Substitutions in a minibinder against a TNase-like protein

The target was a TNase-like domain-containing protein from Oscillatoriales, possibly a single domain of it.

Target sequence: MVLVPVKVHSIVDGDTIKIIHRKGVINSRCRWIDCPEKGTKWGEEAKKYLEDLIFSNKELFFIEEYGADKYGRLLADWFIGSRELNIQVEMIRQGLAWDLLPLVRYNLPKRGILLCCDILMAQYEAYQQNLGIWGDKDFVLPGVRRMF

Starting binder sequence: MTEEEKELEKLAEALSKFAEALKKAPDEEVKKINEKFWEILHGNKSFTGKKVEEFEKLIEEYFK

Predicted complex (target, then binder):
Amino acid sequence: MVLVPVKVHSIVDGDTIKIIHRKGVINSRCRWIDCPEKGTKWGEEAKKYLEDLIFSNKELFFIEEYGADKYGRLLADWFIGSRELNIQVEMIRQGLAWDLLPLVRYNLPKRGILLCCDILMAQYEAYQQNLGIWGDKDFVLPGVRRMF
Amino acid sequence: MTEEEKELEKLAEALSKFAEALKKAPDEEVKKINEKFWEILHGNKSFTGKKVEEFEKLIEEYFK
């Protein structure tokens, strides 16, 4: 998989953006994380943080593509400064996302396992610091999900 | 710190050590590590001292 610089058109929510891709403006979905729903308190916080992060660094946004999801969005890992900052990990670190790591995927490349570790470590740190959703006692993680 | 917070800190440390060791591992070992990694993550309902012990054993078994 090749890391590619792209321009961001707009932010849809904390885990979905529109990018300028070779076939026009398309939706990209961030891999292996989920953010609070658009329109909720934490969904708007996640969107705002992502907007500030990306547009403060707009010449430095990179993706690694993982194909289309079931809705036709480009599933990708998002980065600032080539591989200097993984955006998935940063959203998790701020308590603005939680992990959706694969339940049955066994054959990740080394980089994929390392990303899983980074996501989990960032989530434990955010939880321990009561950051974002983890500091909100009224927030409930959607769906079935292991906590830690 | 609560006991849960102490266990999570230990788990984060174990994951960090595992990640550092994994960076140095040969590609052929990554396949074996893949299965064990997922077994540890999915084999328990919560993050407990058991997961810490399993990661520590994994590091010793594969990354001495």
């Amino acid at each position: 998989m090749v890391l590619v610089p792209v321009k961001v058109h707009s932010i849809v929510d904390g885990d979905t953006i529109k990018i300028i891709h070779r076939k026009g403006v398309i939706n990209s979905r961030c891999r292996w994380i989920d953010c609070p729903e658009k329109g909720t308190k934490w969904g708007e916080e996640a969107k705002k943080y992502l907007e500030d992060l990306i547009f403060s660094n707009k010449e430095l946004f990179f993706i690694e593509e993982y194909g289309a999801d079931k809705y036709g969005r480009l599933l990708a890992d998002w980065f600032i400064g080539s591989r200097e900052l993984n955006i998935q990990v940063e959203m998790i670190r701020q308590g603005l996302a939680w992990d959706l790591l694969p339940l049955v995927r066994y054959n990740l490349p080394k980089r994929g396992i390392l990303l899983c570790c980074d996501i989990l470590m960032a989530q434990y740190e955010a939880y321990q610091q009561n950051l974002g959703i983890w500091g909100d006692k009224d927030f409930v993680l959607p769906g079935v999900r292991r906590m830690f | 710190m609560t006991e849960e917070e102490k266990e999570l800190e230990k788990l984060a440390e174990a994951l960090s050590k595992f990640a550092e060791a994994l960076k140095k591992a040969p590609d052929e070992e990554v396949k074996k590590i893949n299965e064990k990694f997922w077994e540890i993550l999915h084999g328990n309902k919560s993050f407990t001292g058991k997961k810490v012990e399993e990661f520590e054993k994994l590091i010793e078994e594969y990354f001495k």

All structures and outcomes described here were predicted by a model, and none was measured.

The first mutant was L8Y/W38V. In the starting binder, L8 on helix 1 lay against target Y127 and F148, and W38 on helix 2 against target P102, R105, Y106, L108 and C116. The predicted interaction was neither stronger nor weaker, so the starting design was kept. Y8 retained only Y127, and V38 only Y106 and L108. New contacts from binder E35 and E39 to target Y106 may have offset the lost packing.

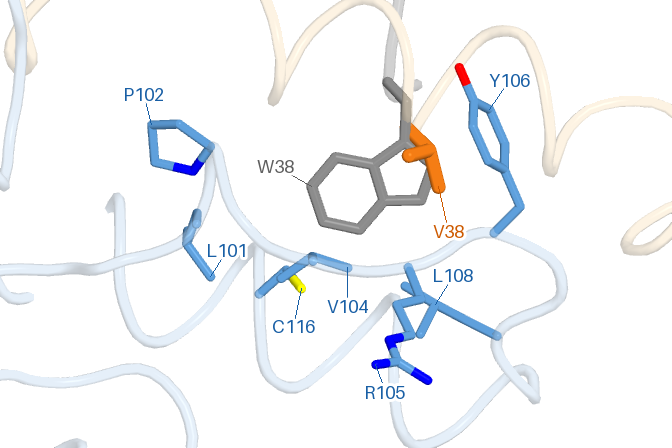
W38V near target P102, Y106 and L108, with the old side chain gray, the new one orange and target residues blue. Only one of the repeated predictions is pictured each time, with dashes for its possible hydrogen bonds; the discussion ignores those that don't recur across predictions.

In A19F/L41Y, the original A19 on helix 1 had grazed target L114 and C117, and L41 on helix 2 had rested on target L120. Introducing the pair sharply lowered predicted binding, and it was discarded. The mutant could not be placed reliably on the target, perhaps because one or both rings lacked room against the target helix.

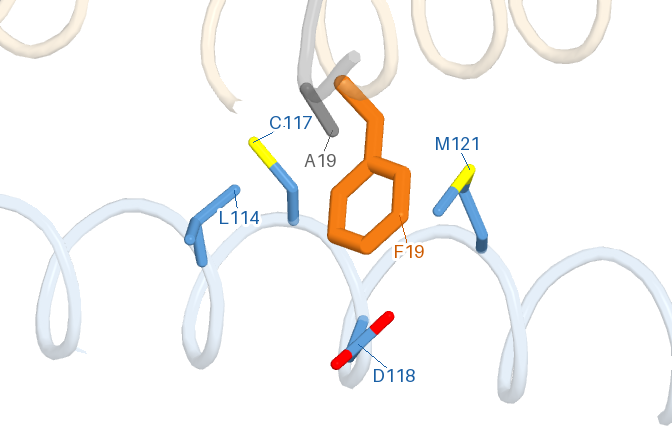
A19F beside target L114, C117, D118 and M121.

L15F/N34V replaced L15 on helix 1, which touched target L120, M121 and Y124, and N34 on helix 2, which touched target N107, L108 and I113 and hydrogen-bonded to the L108 backbone. This variant was dropped, with far worse predicted binding. No dependable complex emerged. Valine cannot make that side-chain hydrogen bond, and phenylalanine may have crowded the leucine's site.

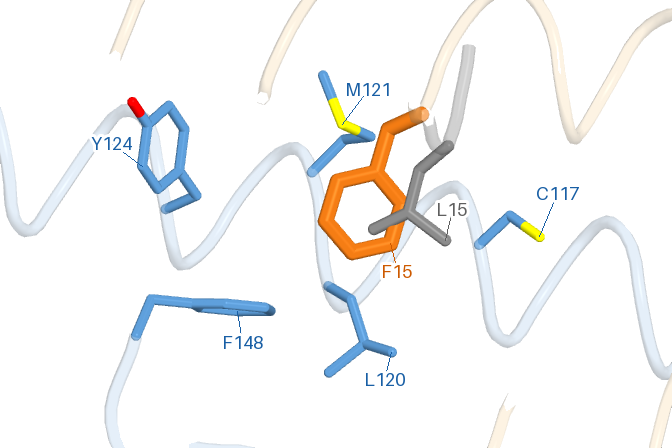
L15F beside target L120, M121 and Y124.

N34F/E35I changed the same backbone-bonding asparagine along with its neighbor E35, which had no lasting target contact. The resulting binder was predicted to grip far less firmly than the starting design and was set aside. Its position on the target was uncertain, so blaming the loss of the asparagine's amide remained a guess.

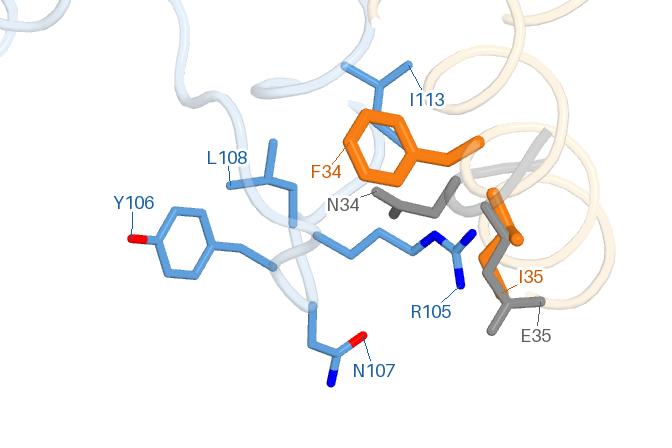
N34F/E35I near target R105, N107, L108 and I113.

In A12F/E39D, A12 on helix 1 had only brushed target M121 and Y124, and E39 on helix 2 had no regular partner. Relative to the starting design, the predicted interaction was much stronger, and this became the best design so far. F12 nestled among target L120, M121, Y124 and F148, while D39 formed a salt bridge with target R105. Filling a hydrophobic hollow and pairing opposite charges could both have helped.

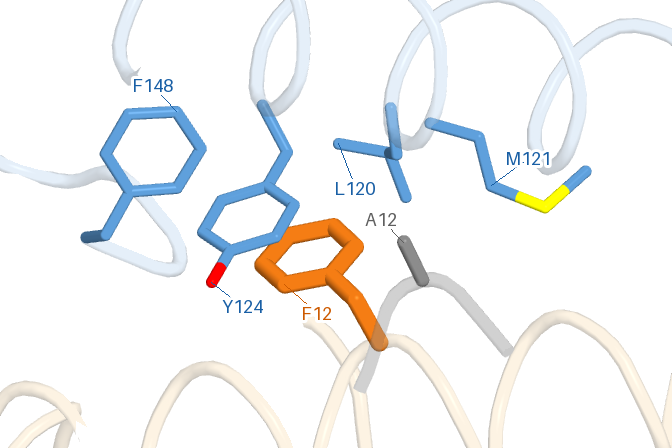
A12F among target L120, M121, Y124 and F148.

F12S/I33L, built on A12F/E39D, replaced the newly packed phenylalanine and I33, a helix 2 residue at the edge of target I113. Introducing it lowered predicted binding, and neither substitution was kept. S12 reached only target Y124, and L33 had no persistent contact. A small polar side chain probably left the hydrophobic hollow underfilled.

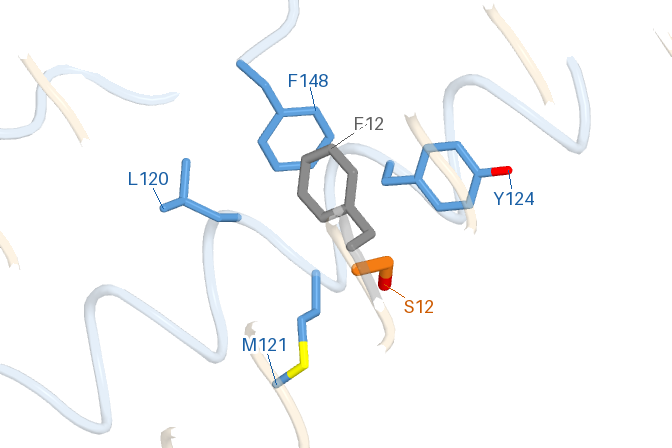
F12S with target L120, M121, Y124 and F148.

A25R/H42V altered loop residue A25, whose backbone hydrogen-bonded to target K110, and H42 on helix 2, which bonded to the backbone of target L101 and V104 and touched P102 and R105. The variant was predicted to bind far worse and was dropped. R25 preserved the backbone bond, but V42 merely leaned on target L103. Losing the histidine's hydrogen bonds was a plausible cause, as was adding positive charge near K110.

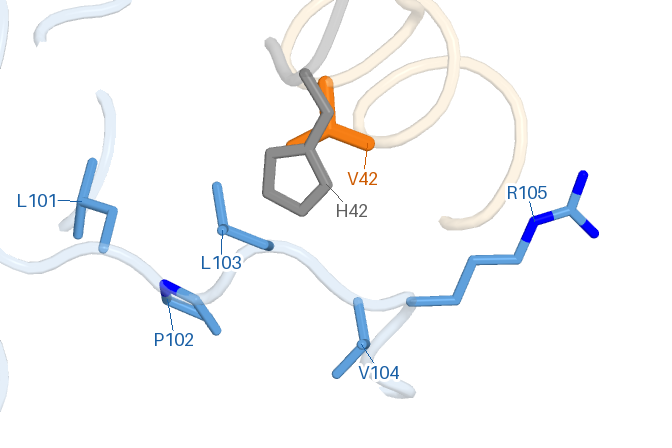
H42V beside the target loop from L101 to R105.

F12A/V30I restored alanine where F12 met target L120, M121, Y124 and F148, and enlarged V30, which lay on helix 2 against target K110. It yielded a binder expected to hold less firmly than the best design so far. A12 touched only Y124, while I30 added target P109. That addition apparently could not make up for the missing ring, and the pair was not kept.

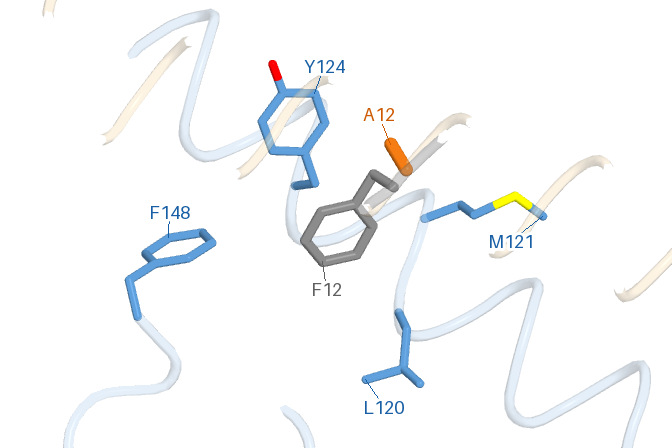
F12A facing target L120, M121, Y124 and F148.

V30T/N34A changed the valine against target K110 and the asparagine that touched target N107 and bonded to the L108 backbone. Relative to the best design so far, the modelled interaction was much weaker, and the mutant was rejected. T30 still met K110, but A34 touched only target I113, and binder E35 lost its salt bridge to target R105. Without the amide, helix 2 may have been less well anchored to the target loop.

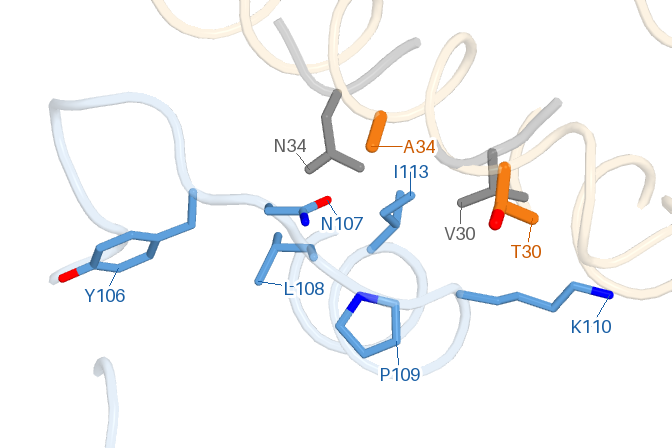
V30T/N34A near target N107, L108, K110 and I113.

L11E/F12S replaced adjacent helix 1 residues, L11 against target M147 and F12 in its hydrophobic hollow. Introducing these substitutions reduced predicted binding, so they were left behind. E11 and S12 each contacted only target Y124. Polar side chains seemed a poor match for this largely nonpolar surface.

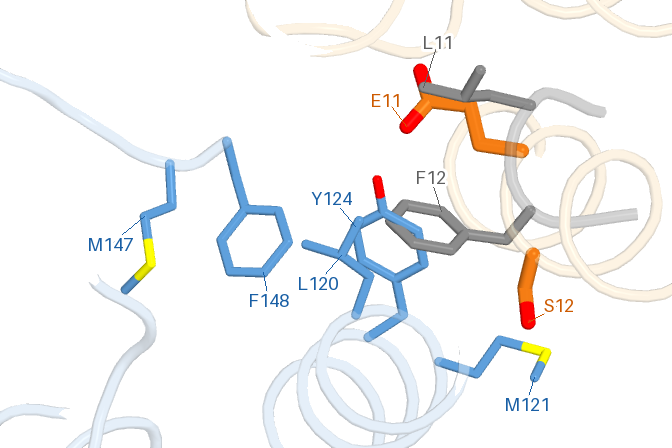
L11E/F12S near target Y124, M147 and F148.

F12W/S16M enlarged both the ring in that hollow and S16, a helix 1 residue that skimmed target M121. This variant was dropped for worse predicted binding. W12 hydrogen-bonded to target E125 and the M121 backbone but no longer reached L120 or F148, and M16 gained nothing. The larger ring probably fitted less well, with its polar bonds failing to repay the lost packing.

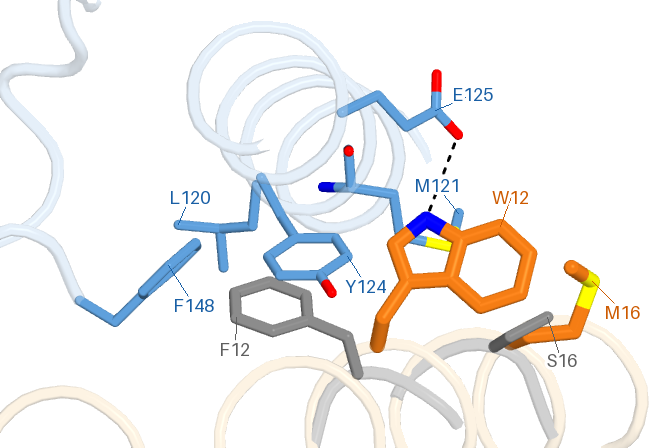
F12W/S16M beside target M121, Y124 and E125.

In L15T/W38E, L15 had lain against target C117, L120 and M121, while W38 had touched target V104, R105 and L108 and bonded to the Y106 backbone. The resulting binder had a far weaker computed grip and was discarded. T15 lost L120, as did binder F12 and L41. E38 kept the backbone bond but lost V104 and L108. Thinner hydrophobic packing on both helices was the likely cost.

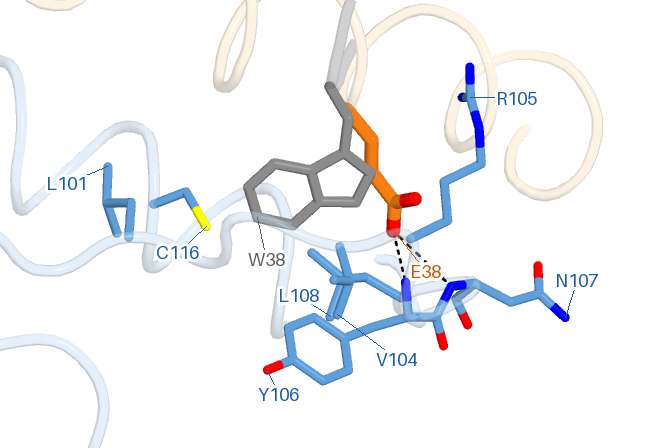
W38E near target V104, R105, Y106 and L108.

V30Y/K51L replaced the valine against target K110 and K51, a helix 3 residue just within reach of target M147. Against the best design so far, the predicted interaction was far weaker, and the pair was rejected. Y30 met target P109 instead of K110, L51 had no stable contact, and binder K23 lost its backbone bond to K110. The bulky tyrosine may have disturbed the fit around that target lysine.

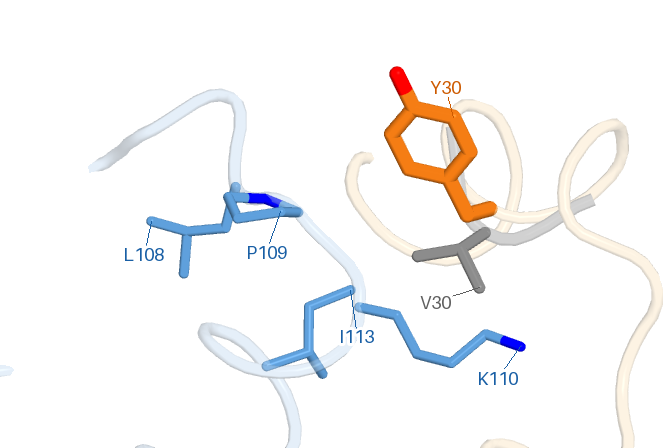
V30Y beside target P109, K110 and I113.

L8I/K23M changed both ends of helix 1, where L8 now touched target Y124 and F148, and K23 touched target L114 and bonded through its backbone to K110. Introducing it lowered predicted binding, and it was not kept. M23 preserved the lysine's contacts, and I8 added target Y127 and Q128. However, binder L11 lost target M147 and binder F12 lost target L120, which may have outweighed the gains.

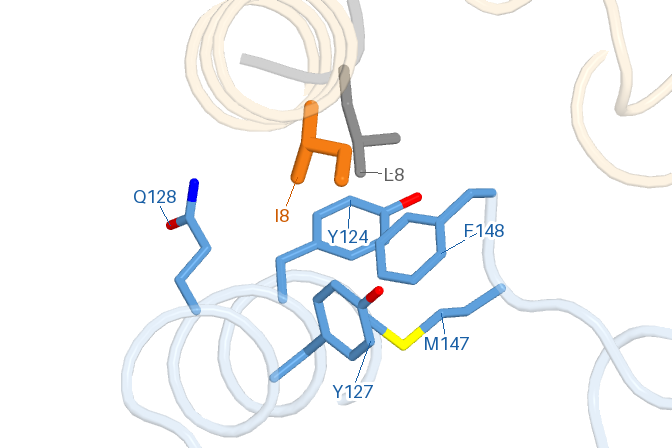
L8I among target Y124, Y127, Q128 and F148.

W38M/D39Q replaced the tryptophan lying along the target loop and the aspartate paired with target R105. The variant was expected to bind much worse and was dropped. M38 kept target V104 and L108 but lost R105 and the Y106 backbone bond, and Q39 found no steady partner. Since W38V had been tolerated in an earlier background, the lost salt bridge may have mattered, though the effects were not separated.

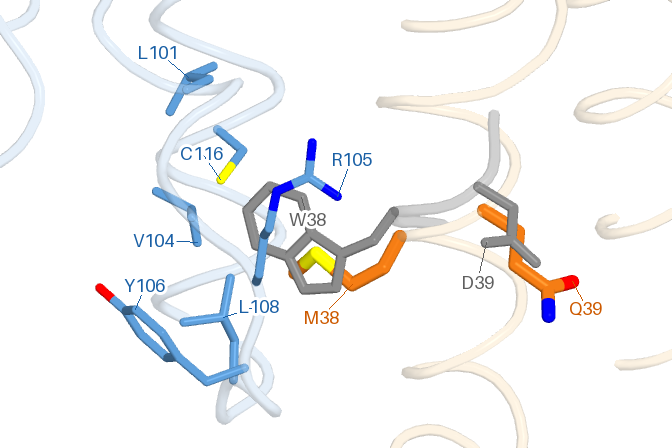
W38M/D39Q near target V104, R105, Y106 and L108.

In A19V/F37M, A19 had sat against target C117, and F37 on helix 2 against target I113 and C116. The pair yielded a binder predicted to grip far less firmly, and it was set aside. V19 still touched C117, M37 kept only I113, and the binder shifted on the target. A branched residue in a tight space, or the loss of the ring, could have unseated it.

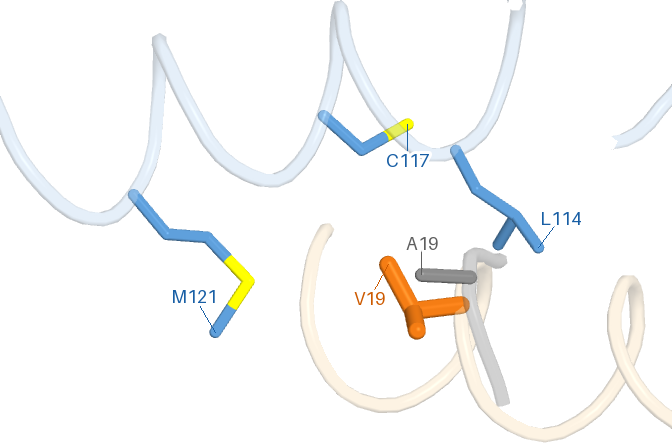
A19V facing target L114, C117 and M121.

L22Y/E35W altered L22 on helix 1, which contacted target K110, I113 and L114, and E35, which held target R105 through a salt bridge and a backbone hydrogen bond. Relative to the best design so far, the computed interaction was much weaker, and the mutant was rejected. Y22 retained the leucine's partners, while W35 lay across target R105, Y106 and N107 without either bond. Extra aromatic surface apparently could not replace the charge pairing.

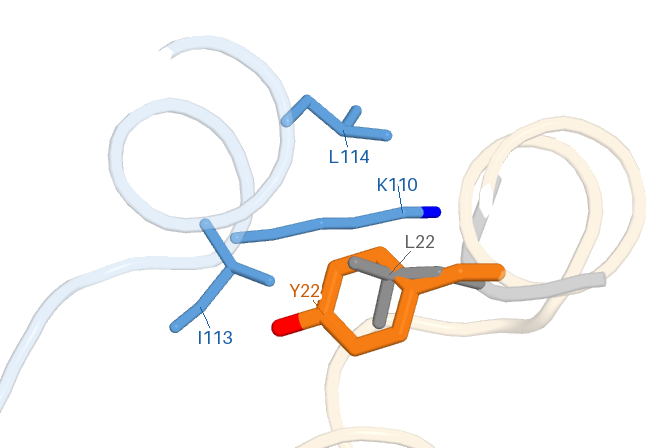
L22Y beside target K110, I113 and L114.

N34F/D39E replaced the asparagine bonded to the target L108 backbone and lengthened the acid paired with target R105. Introducing it greatly reduced predicted binding, so neither substitution went forward. F34 touched target R105, L108 and I113 without the hydrogen bond, E39 had no lasting contact, and binder W38 lost its bond to target Y106. The loop probably needed well-placed polar groups more than added bulk.

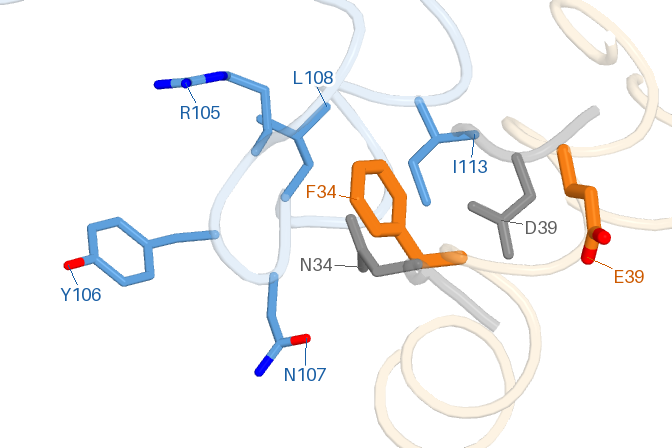
N34F/D39E near target R105, Y106, L108 and I113.

S16K/E35D changed the serine that skimmed target M121 and shortened the glutamate holding target R105. This variant was predicted to bind better and was kept as the best design so far. K16 settled against M121, and D35 preserved both the salt bridge and the backbone bond, although binder H42 lost touch with R105. Packing by the lysine's aliphatic stem, a less flexible acid, or both may have helped.

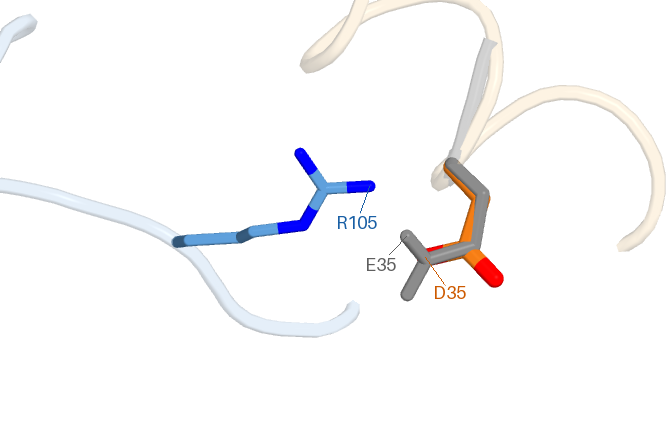
E35D beside target R105.

The best design overall was A12F/S16K/E35D/E39D, with a confidently modelled interface and far better predicted binding than the starting design.

Final binder sequence: MTEEEKELEKLFEALKKFAEALKKAPDEEVKKINDKFWDILHGNKSFTGKKVEEFEKLIEEYFK

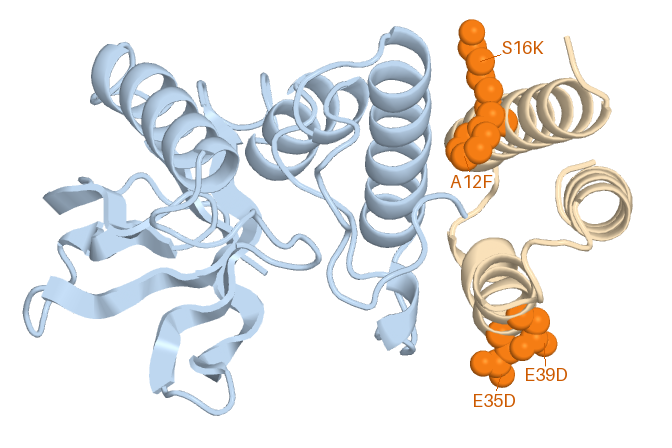
The whole final complex, with the target pale blue, the binder pale orange and side chains that differ from the start as orange spheres.

Because substitutions came in pairs, the preferences at single positions were inferred. Along the target helix from K110 to Y124, the predictions favored a close-fitting hydrophobic face made of binder L15, F18, A19, L22, V30, F37 and L41. They favored phenylalanine at binder position 12, among target L120, M121, Y124, M147 and F148, with a lysine at position 16 alongside target M121. Along the target loop from L101 to L108, they favored backbone hydrogen bonds from binder N34 and H42, and short acids at binder positions 35 and 39 facing target R105. Binder W38 covered this loop, although valine was tolerated there in one early mutant.

The predictions disfavored mutants that shrank or enlarged binder F12, replaced N34 or H42, removed the acids facing target R105, or added bulk at binder A19 or V30. New contacts were generally not enough when they came at the expense of the central packing or the hydrogen bonds to the target loop.